Target, a tail component: MNKLIEKIFKGFKVDNVEIPVEFLVYKGKSTTYITYFRENTDTTLSGDDELINYVDYYDFHIYSKENYKKIVQKLKKILKENEFIWQPSRSSADMFEADTGYYHIVLNFAIINKEE

Starting design, an 82-residue minibinder: GKKKKKMTRESKTKIRRKRRRLIVRAARAIERDPEEFERLIGELLELIIEMKERGNDSYKSTVEIFDELLKIYKEIKKEKKQ

The predicted pose of the binder on its target:
């Protein structure tokens, strides 16, 4: 799954500015970056109590010292194009972190997996 | 359109929100605040134990994240000894 996300976001740009997208921890100095990690997995059962499919939920965290509205829009678009399903009930409102000066928003998406 | 939720699902939602908060804060403290990171990792371990006891479906992913955070932390500590 992380390899799929890495492929989707390879060279991810907004307005010709490359935005780092990193699993879990970002160690760089960009004023705008994205981290992601899996929240949970729900299973889908057949009538014989065997697992056929499962649903993974992923957090995408956008941090920026600047306006990130276009980044939100493009992130939603690219994930929807790759079969991720927007989860507003698991997502956050806009936040401001006064100790670092970063704006922060959490966007959660589900994806249905039929194989490993 | 947002769907209205029942208020009675508090404990599952509370665990999910605490999990997110601990992971985010630990990931941000890992380089600049080792004491805070270590405290947060301890809290995350306590949450993992609770998740296992309750059969929470975030248990395995949280263990994986816990292990990755510790791996990254050890790498950071080795770099700073120079």

All structures here were computed, and every gain, loss or tie in binding was a prediction rather than a measurement.

With R28->Y + D57->N + S61->H, the running best, initially the starting design, was predicted to be matched as a binder. Binder R28 gave up salt bridges to target E97 and D99, and the tyrosine lay against target T100. N57 removed a negative charge near target D42, while H61 hydrogen bonded to target R38 and T41. Binder E64 lost its salt bridge to target R38, so gains and losses may have cancelled. The replacements were not kept.

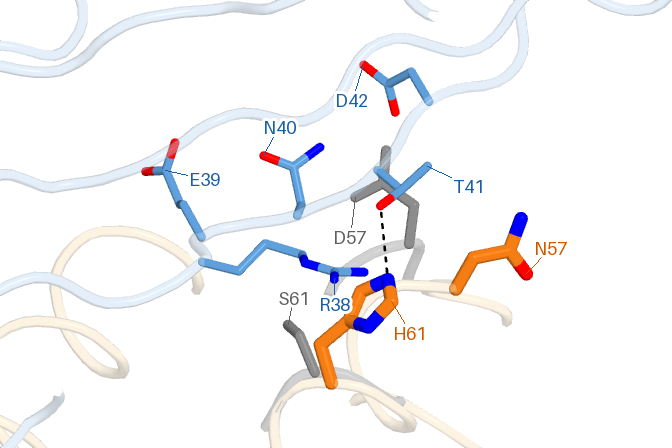
S61->H and D57->N beside target R38, E39, N40, T41 and D42, with old side chains gray, new ones orange and target residues blue. Dashes in these pictures mark polar contacts in a single prediction; the text counts only contacts that most of the models share.

Against the target, the R16->K + D57->H + E68->F design was predicted to perform worse than the running best. Binder R16 had formed a salt bridge with target E39 and packed against E39 and R90. Lysine kept only the unfavorable proximity to the positive R90. H57 found no steady partner, and F68 touched target F23 and L24 as the glutamate had. Position 16 was the likeliest cause, though it was not isolated.

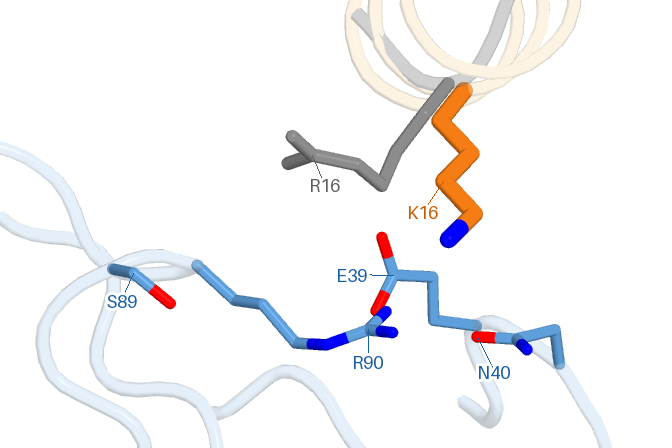
R16->K with target E39, N40, S89 and R90.

Introducing K5->S left predicted binding intact. Neither side chain made steady contact with the target from this loop near the binder's N-terminus, which probably explained the tie. The running best stood.

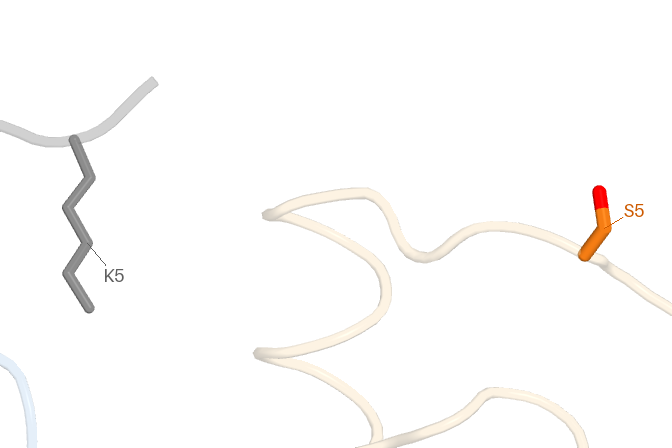
K5->S, with the old binder laid onto the new pose and no target residue close enough to draw.

Adding I23->T made predicted binding weaker. Both residues packed against target F37 from the binder's first helix, but the smaller, more polar threonine probably covered the aromatic ring less well. Binder S58 also lost its hydrogen bond to the backbone of target E39.

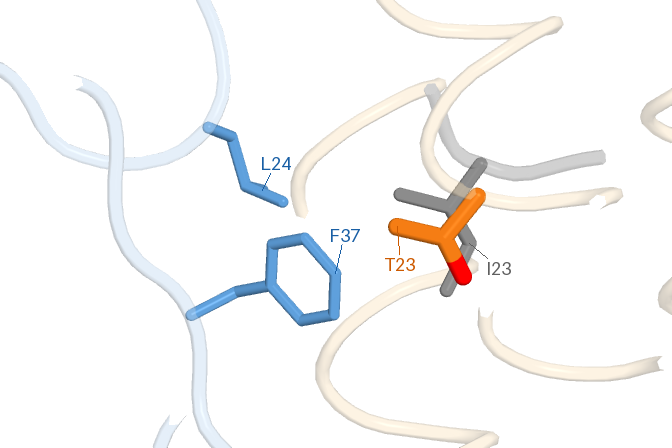
I23->T with target L24 and F37.

When R16->K + R20->K + E64->D was modeled, the complex was strongly destabilized. No reliable pose emerged, leaving only the old contacts to interpret. Binder R20 had paired with target D59, packed against H61 and V106, and hydrogen bonded to the R90 backbone. Lysine preserves the charge but lacks arginine's flat, multiply hydrogen-bonding tip. The R16 contacts and binder E64's salt bridge to target R38 were also at stake, so the loss could not be assigned to one replacement.

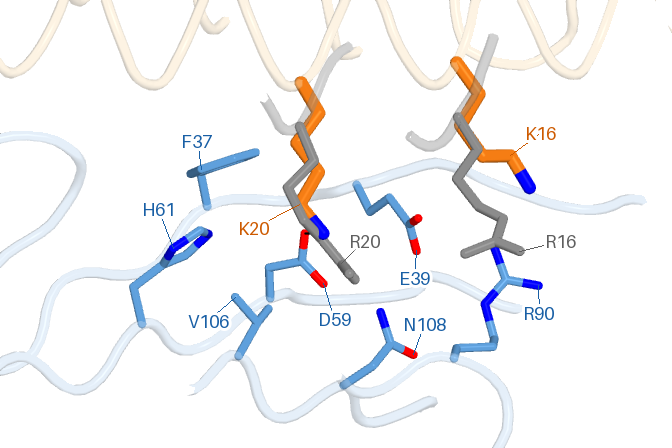
R20->K and R16->K with target F37, E39, D59, H61, R90, V106 and N108.

With I30->V + S61->A + I65->N, the running best was predicted to be outperformed. In the binder's third helix, N65 retained isoleucine's packing on target L24 and F37 and added a hydrogen bond to the R38 backbone. A61 lost serine's bond to the target E39 backbone but packed on R38 and N40. V30 settled against target V25, which I30 had only grazed. The salt bridge to target E39 passed from binder R16 to R19. No replacement could be credited alone, and all three were carried forward.

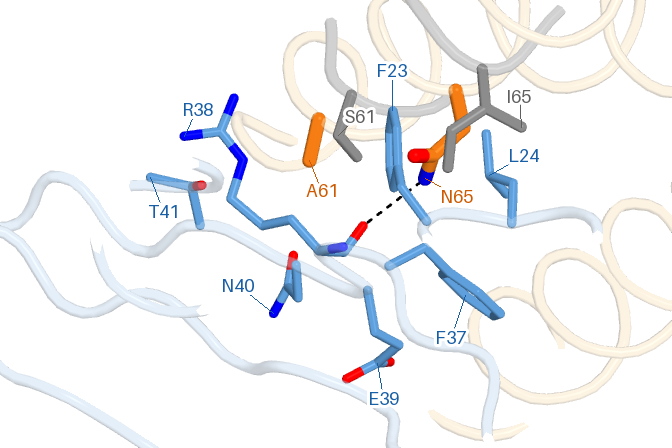
I65->N and S61->A with target F23, L24, F37, R38, E39, N40 and T41.

The R16->M design was predicted to perform far worse than the running best. Methionine still touched target E39 but no longer packed on R90, and binder R19 lost its salt bridge to E39. Relieving the like-charge pairing with target R90 evidently did not compensate. Arginines can stack despite their charge, which may have made the original pairing useful.

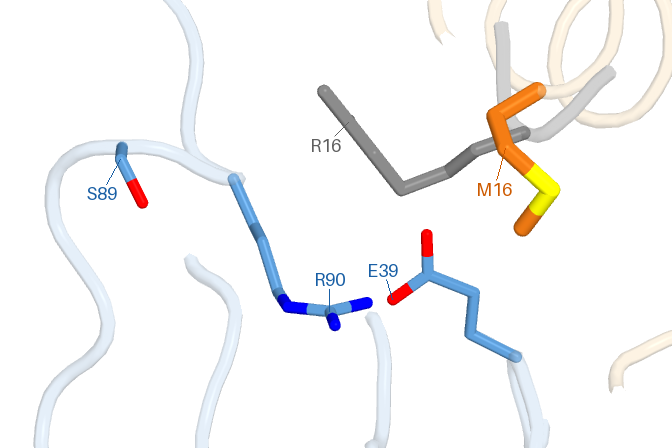
R16->M with target E39, S89 and R90.

Introducing R20->E + N65->L + E68->Q sharply lowered predicted binding. The model could not place the binder with confidence. Glutamate at binder position 20 would have faced its own charge at target D59, a plausible cause. L65 also could not make asparagine's bond to the target R38 backbone, and the effect of Q68, where glutamate had lain against target F23 and L24, was unknown.

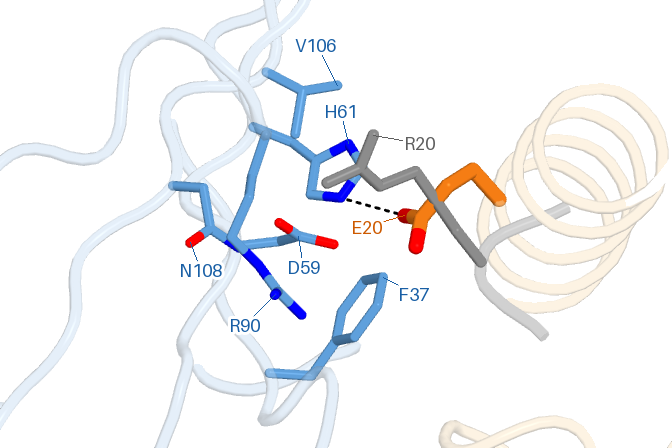
R20->E with target F37, D59, H61, R90, V106 and N108.

Adding V24->A + A27->K + E64->Q made predicted binding much weaker. Again there was no dependable pose. Binder V24 had packed on target F37, A27 had sat at the edge of target L24 and V25, and E64 had paired with target R38. A long lysine might have crowded the interface, and glutamine removed the charge for the salt bridge, but these effects could not be separated.

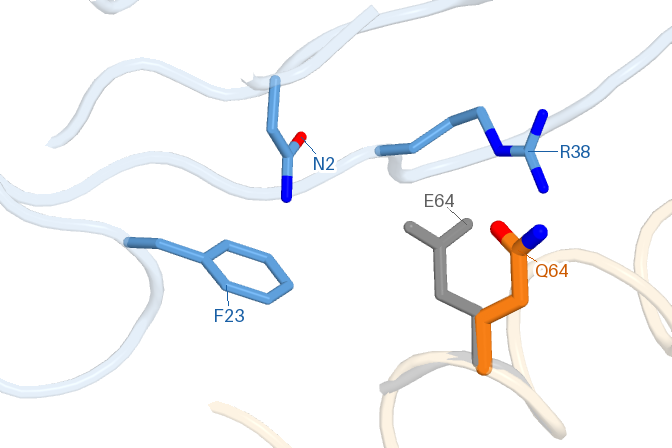
E64->Q with target N2, F23 and R38, the variant laid onto the earlier design's pose.

When G1->N + R28->M + N65->T was modeled, the complex was destabilized. Binder position 1 stayed clear of the target. M28 exchanged a salt bridge with target E97 for packing on Y63. T65 kept target L24 but lost both F37 and the bond to the R38 backbone, and binder S58 lost its bond to target N40. These losses may have contributed, though the contacts did not single out a cause.

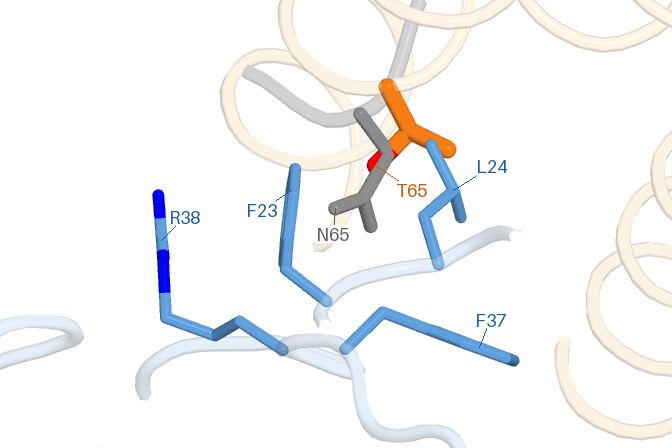
N65->T with target F23, L24, F37 and R38.

With R20->Q + V24->N + D57->K, the running best was predicted to remain by far the better binder. The design had no credible pose. Neutral Q20 could not form a salt bridge with target D59, N24 put an amide where valine had met target F37, and binder position 57 had only brushed target T43. Lysine, glutamate and glutamine at position 20 had now each accompanied a loss of the pose, suggesting a need for arginine, although each came with other replacements.

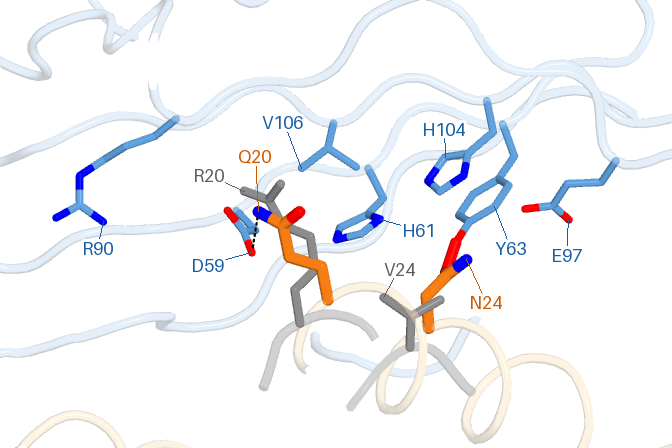
R20->Q and V24->N with target D59, H61, Y63, R90, E97, H104 and V106.

The E38->L + S58->A + N65->I design was predicted to perform on par with the running best. Binder position 38, in the second helix, made no steady target contact. A58 packed on target N40 in place of a hydrogen bond, and I65 kept target L24 and F37 without bonding to the R38 backbone. Binder R16 regained its salt bridge to target E39 as R19 lost its own. The hydrogen bonds at 58 and 65 thus seemed dispensable here. Nothing was carried forward.

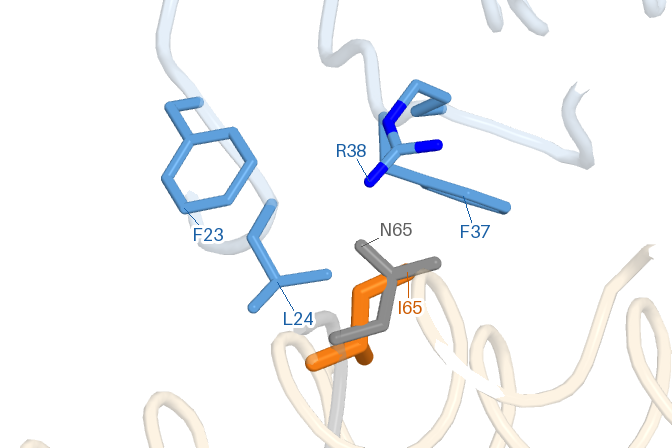
N65->I with target F23, L24, F37 and R38.

Introducing R28->L raised predicted binding. The binder traded its salt bridge with target E97 for packing against Y63, and binder R19 gained packing on target E39. Covering an aromatic ring was plausibly worth more than an exposed ion pair. Methionine had also reached target Y63 in a design predicted to be weaker, but alongside other replacements. L28 joined the running best.

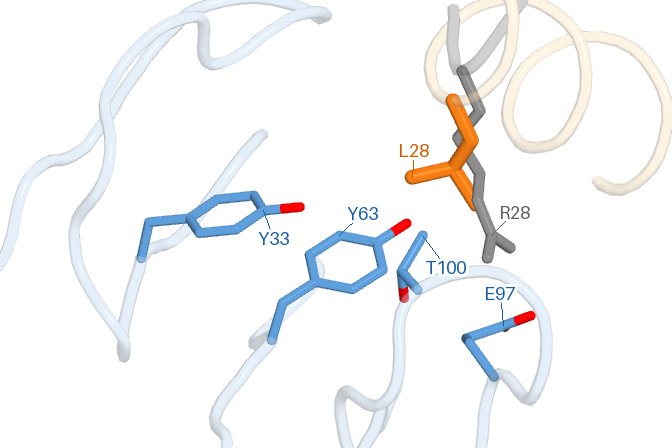
R28->L with target Y33, Y63, E97 and T100.

Adding N65->V + E75->Q + I76->E made no real difference to predicted binding. The salt bridge to target K27 moved from binder position 75 to 76, replacing isoleucine's packing there. V65 kept only target L24, while binder V24 gained contact with target H104. Valine lost the same contacts as threonine had at 65, so those losses did not always mean weaker predicted binding. The running best was retained.

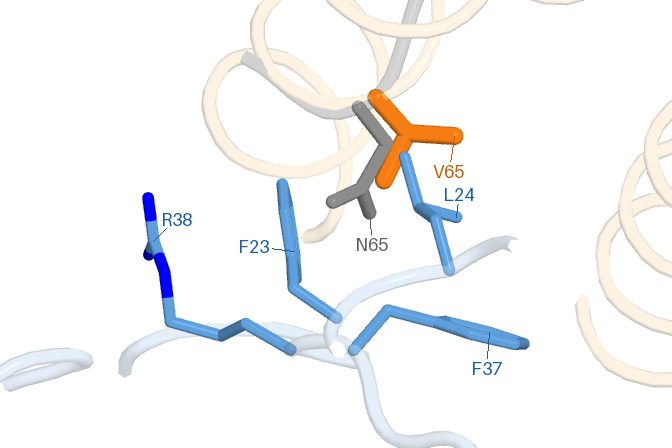
N65->V with target F23, L24, F37 and R38.

When R16->H was modeled, the complex was greatly destabilized. The shorter histidine hydrogen bonded to and packed on target N40, abandoning E39 and R90, and binder R19 shifted its packing from target E39 to N40. Like lysine and methionine, histidine failed to pack on target R90, suggesting that arginine's reach and flat tip mattered more than a new hydrogen bond.

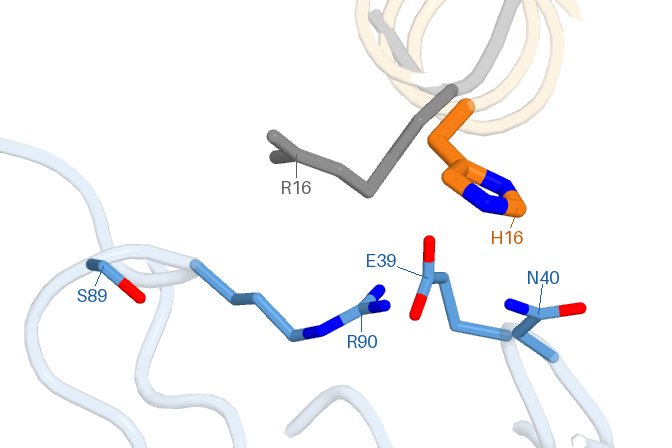
R16->H with target E39, N40, S89 and R90.

With R19->Q + V24->S + D57->T, the running best was predicted to be outperformed. Q19 kept the hydrogen bond to the target E39 backbone, giving up the salt bridge and packing there but removing a positive charge near target R90. S24, like the valine, only skimmed target H61, Y63 and H104. T57 gained a hydrogen bond to target N40. Binder S58 bonded to target N40 and the E39 backbone, and binder R21 paired with target E97. Less repulsion and a better anchored loop may both have helped, and all three replacements were kept.

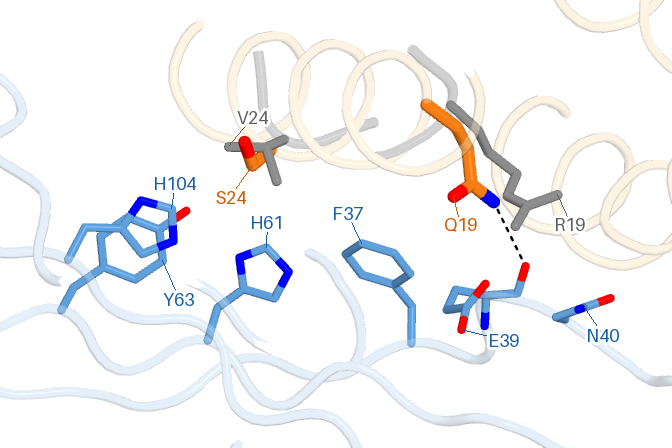
R19->Q and V24->S with target F37, E39, N40, H61, Y63 and H104.

That design was the best overall, with a confidently modeled interface and far stronger predicted binding than the start. It carried R19->Q + V24->S + R28->L + I30->V + D57->T + S61->A + I65->N.

Final design: GKKKKKMTRESKTKIRRKQRRLISRAALAVERDPEEFERLIGELLELIIEMKERGNTSYKATVENFDELLKIYKEIKKEKKQ

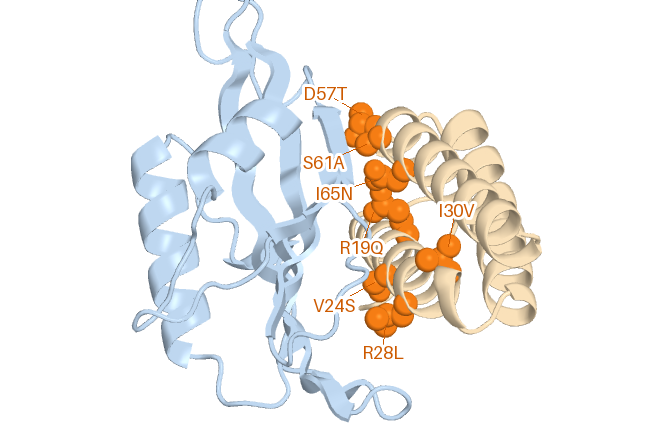
The whole final complex, with the target pale blue, the binder pale orange and side chains that differ from the start as orange spheres.

The predictions favored a first helix anchored by two arginines: binder R16 against target E39 and R90, and binder R20 against target D59, H61, V106 and the R90 backbone. They also favored hydrophobic side chains on the target's aromatic rings, with binder I23 on F37 and binder L28 on Y63. These two preferences and the one for R16 were supported by single replacements.

Evidence elsewhere came from combined replacements or the final contacts. The favored design met target E39 and N40 with neutral hydrogen-bonding residues at binder positions 19, 57 and 58, and had small residues at 24, 27 and 61. Binder V30, N65, E68, L69 and I72 covered target F23, L24 and V25, with isoleucine or valine also tolerated at 65. Binder R21 and R25 paired with the target's acidic E97/D99 patch, and binder E64 with target R38.

The predictions argued against replacing R16 or R20, even with lysine, and against a smaller, polar residue at binder position 23. Less certainly, they disfavored lysine at 27 and replacing E64, each tried only in combinations that lost the pose.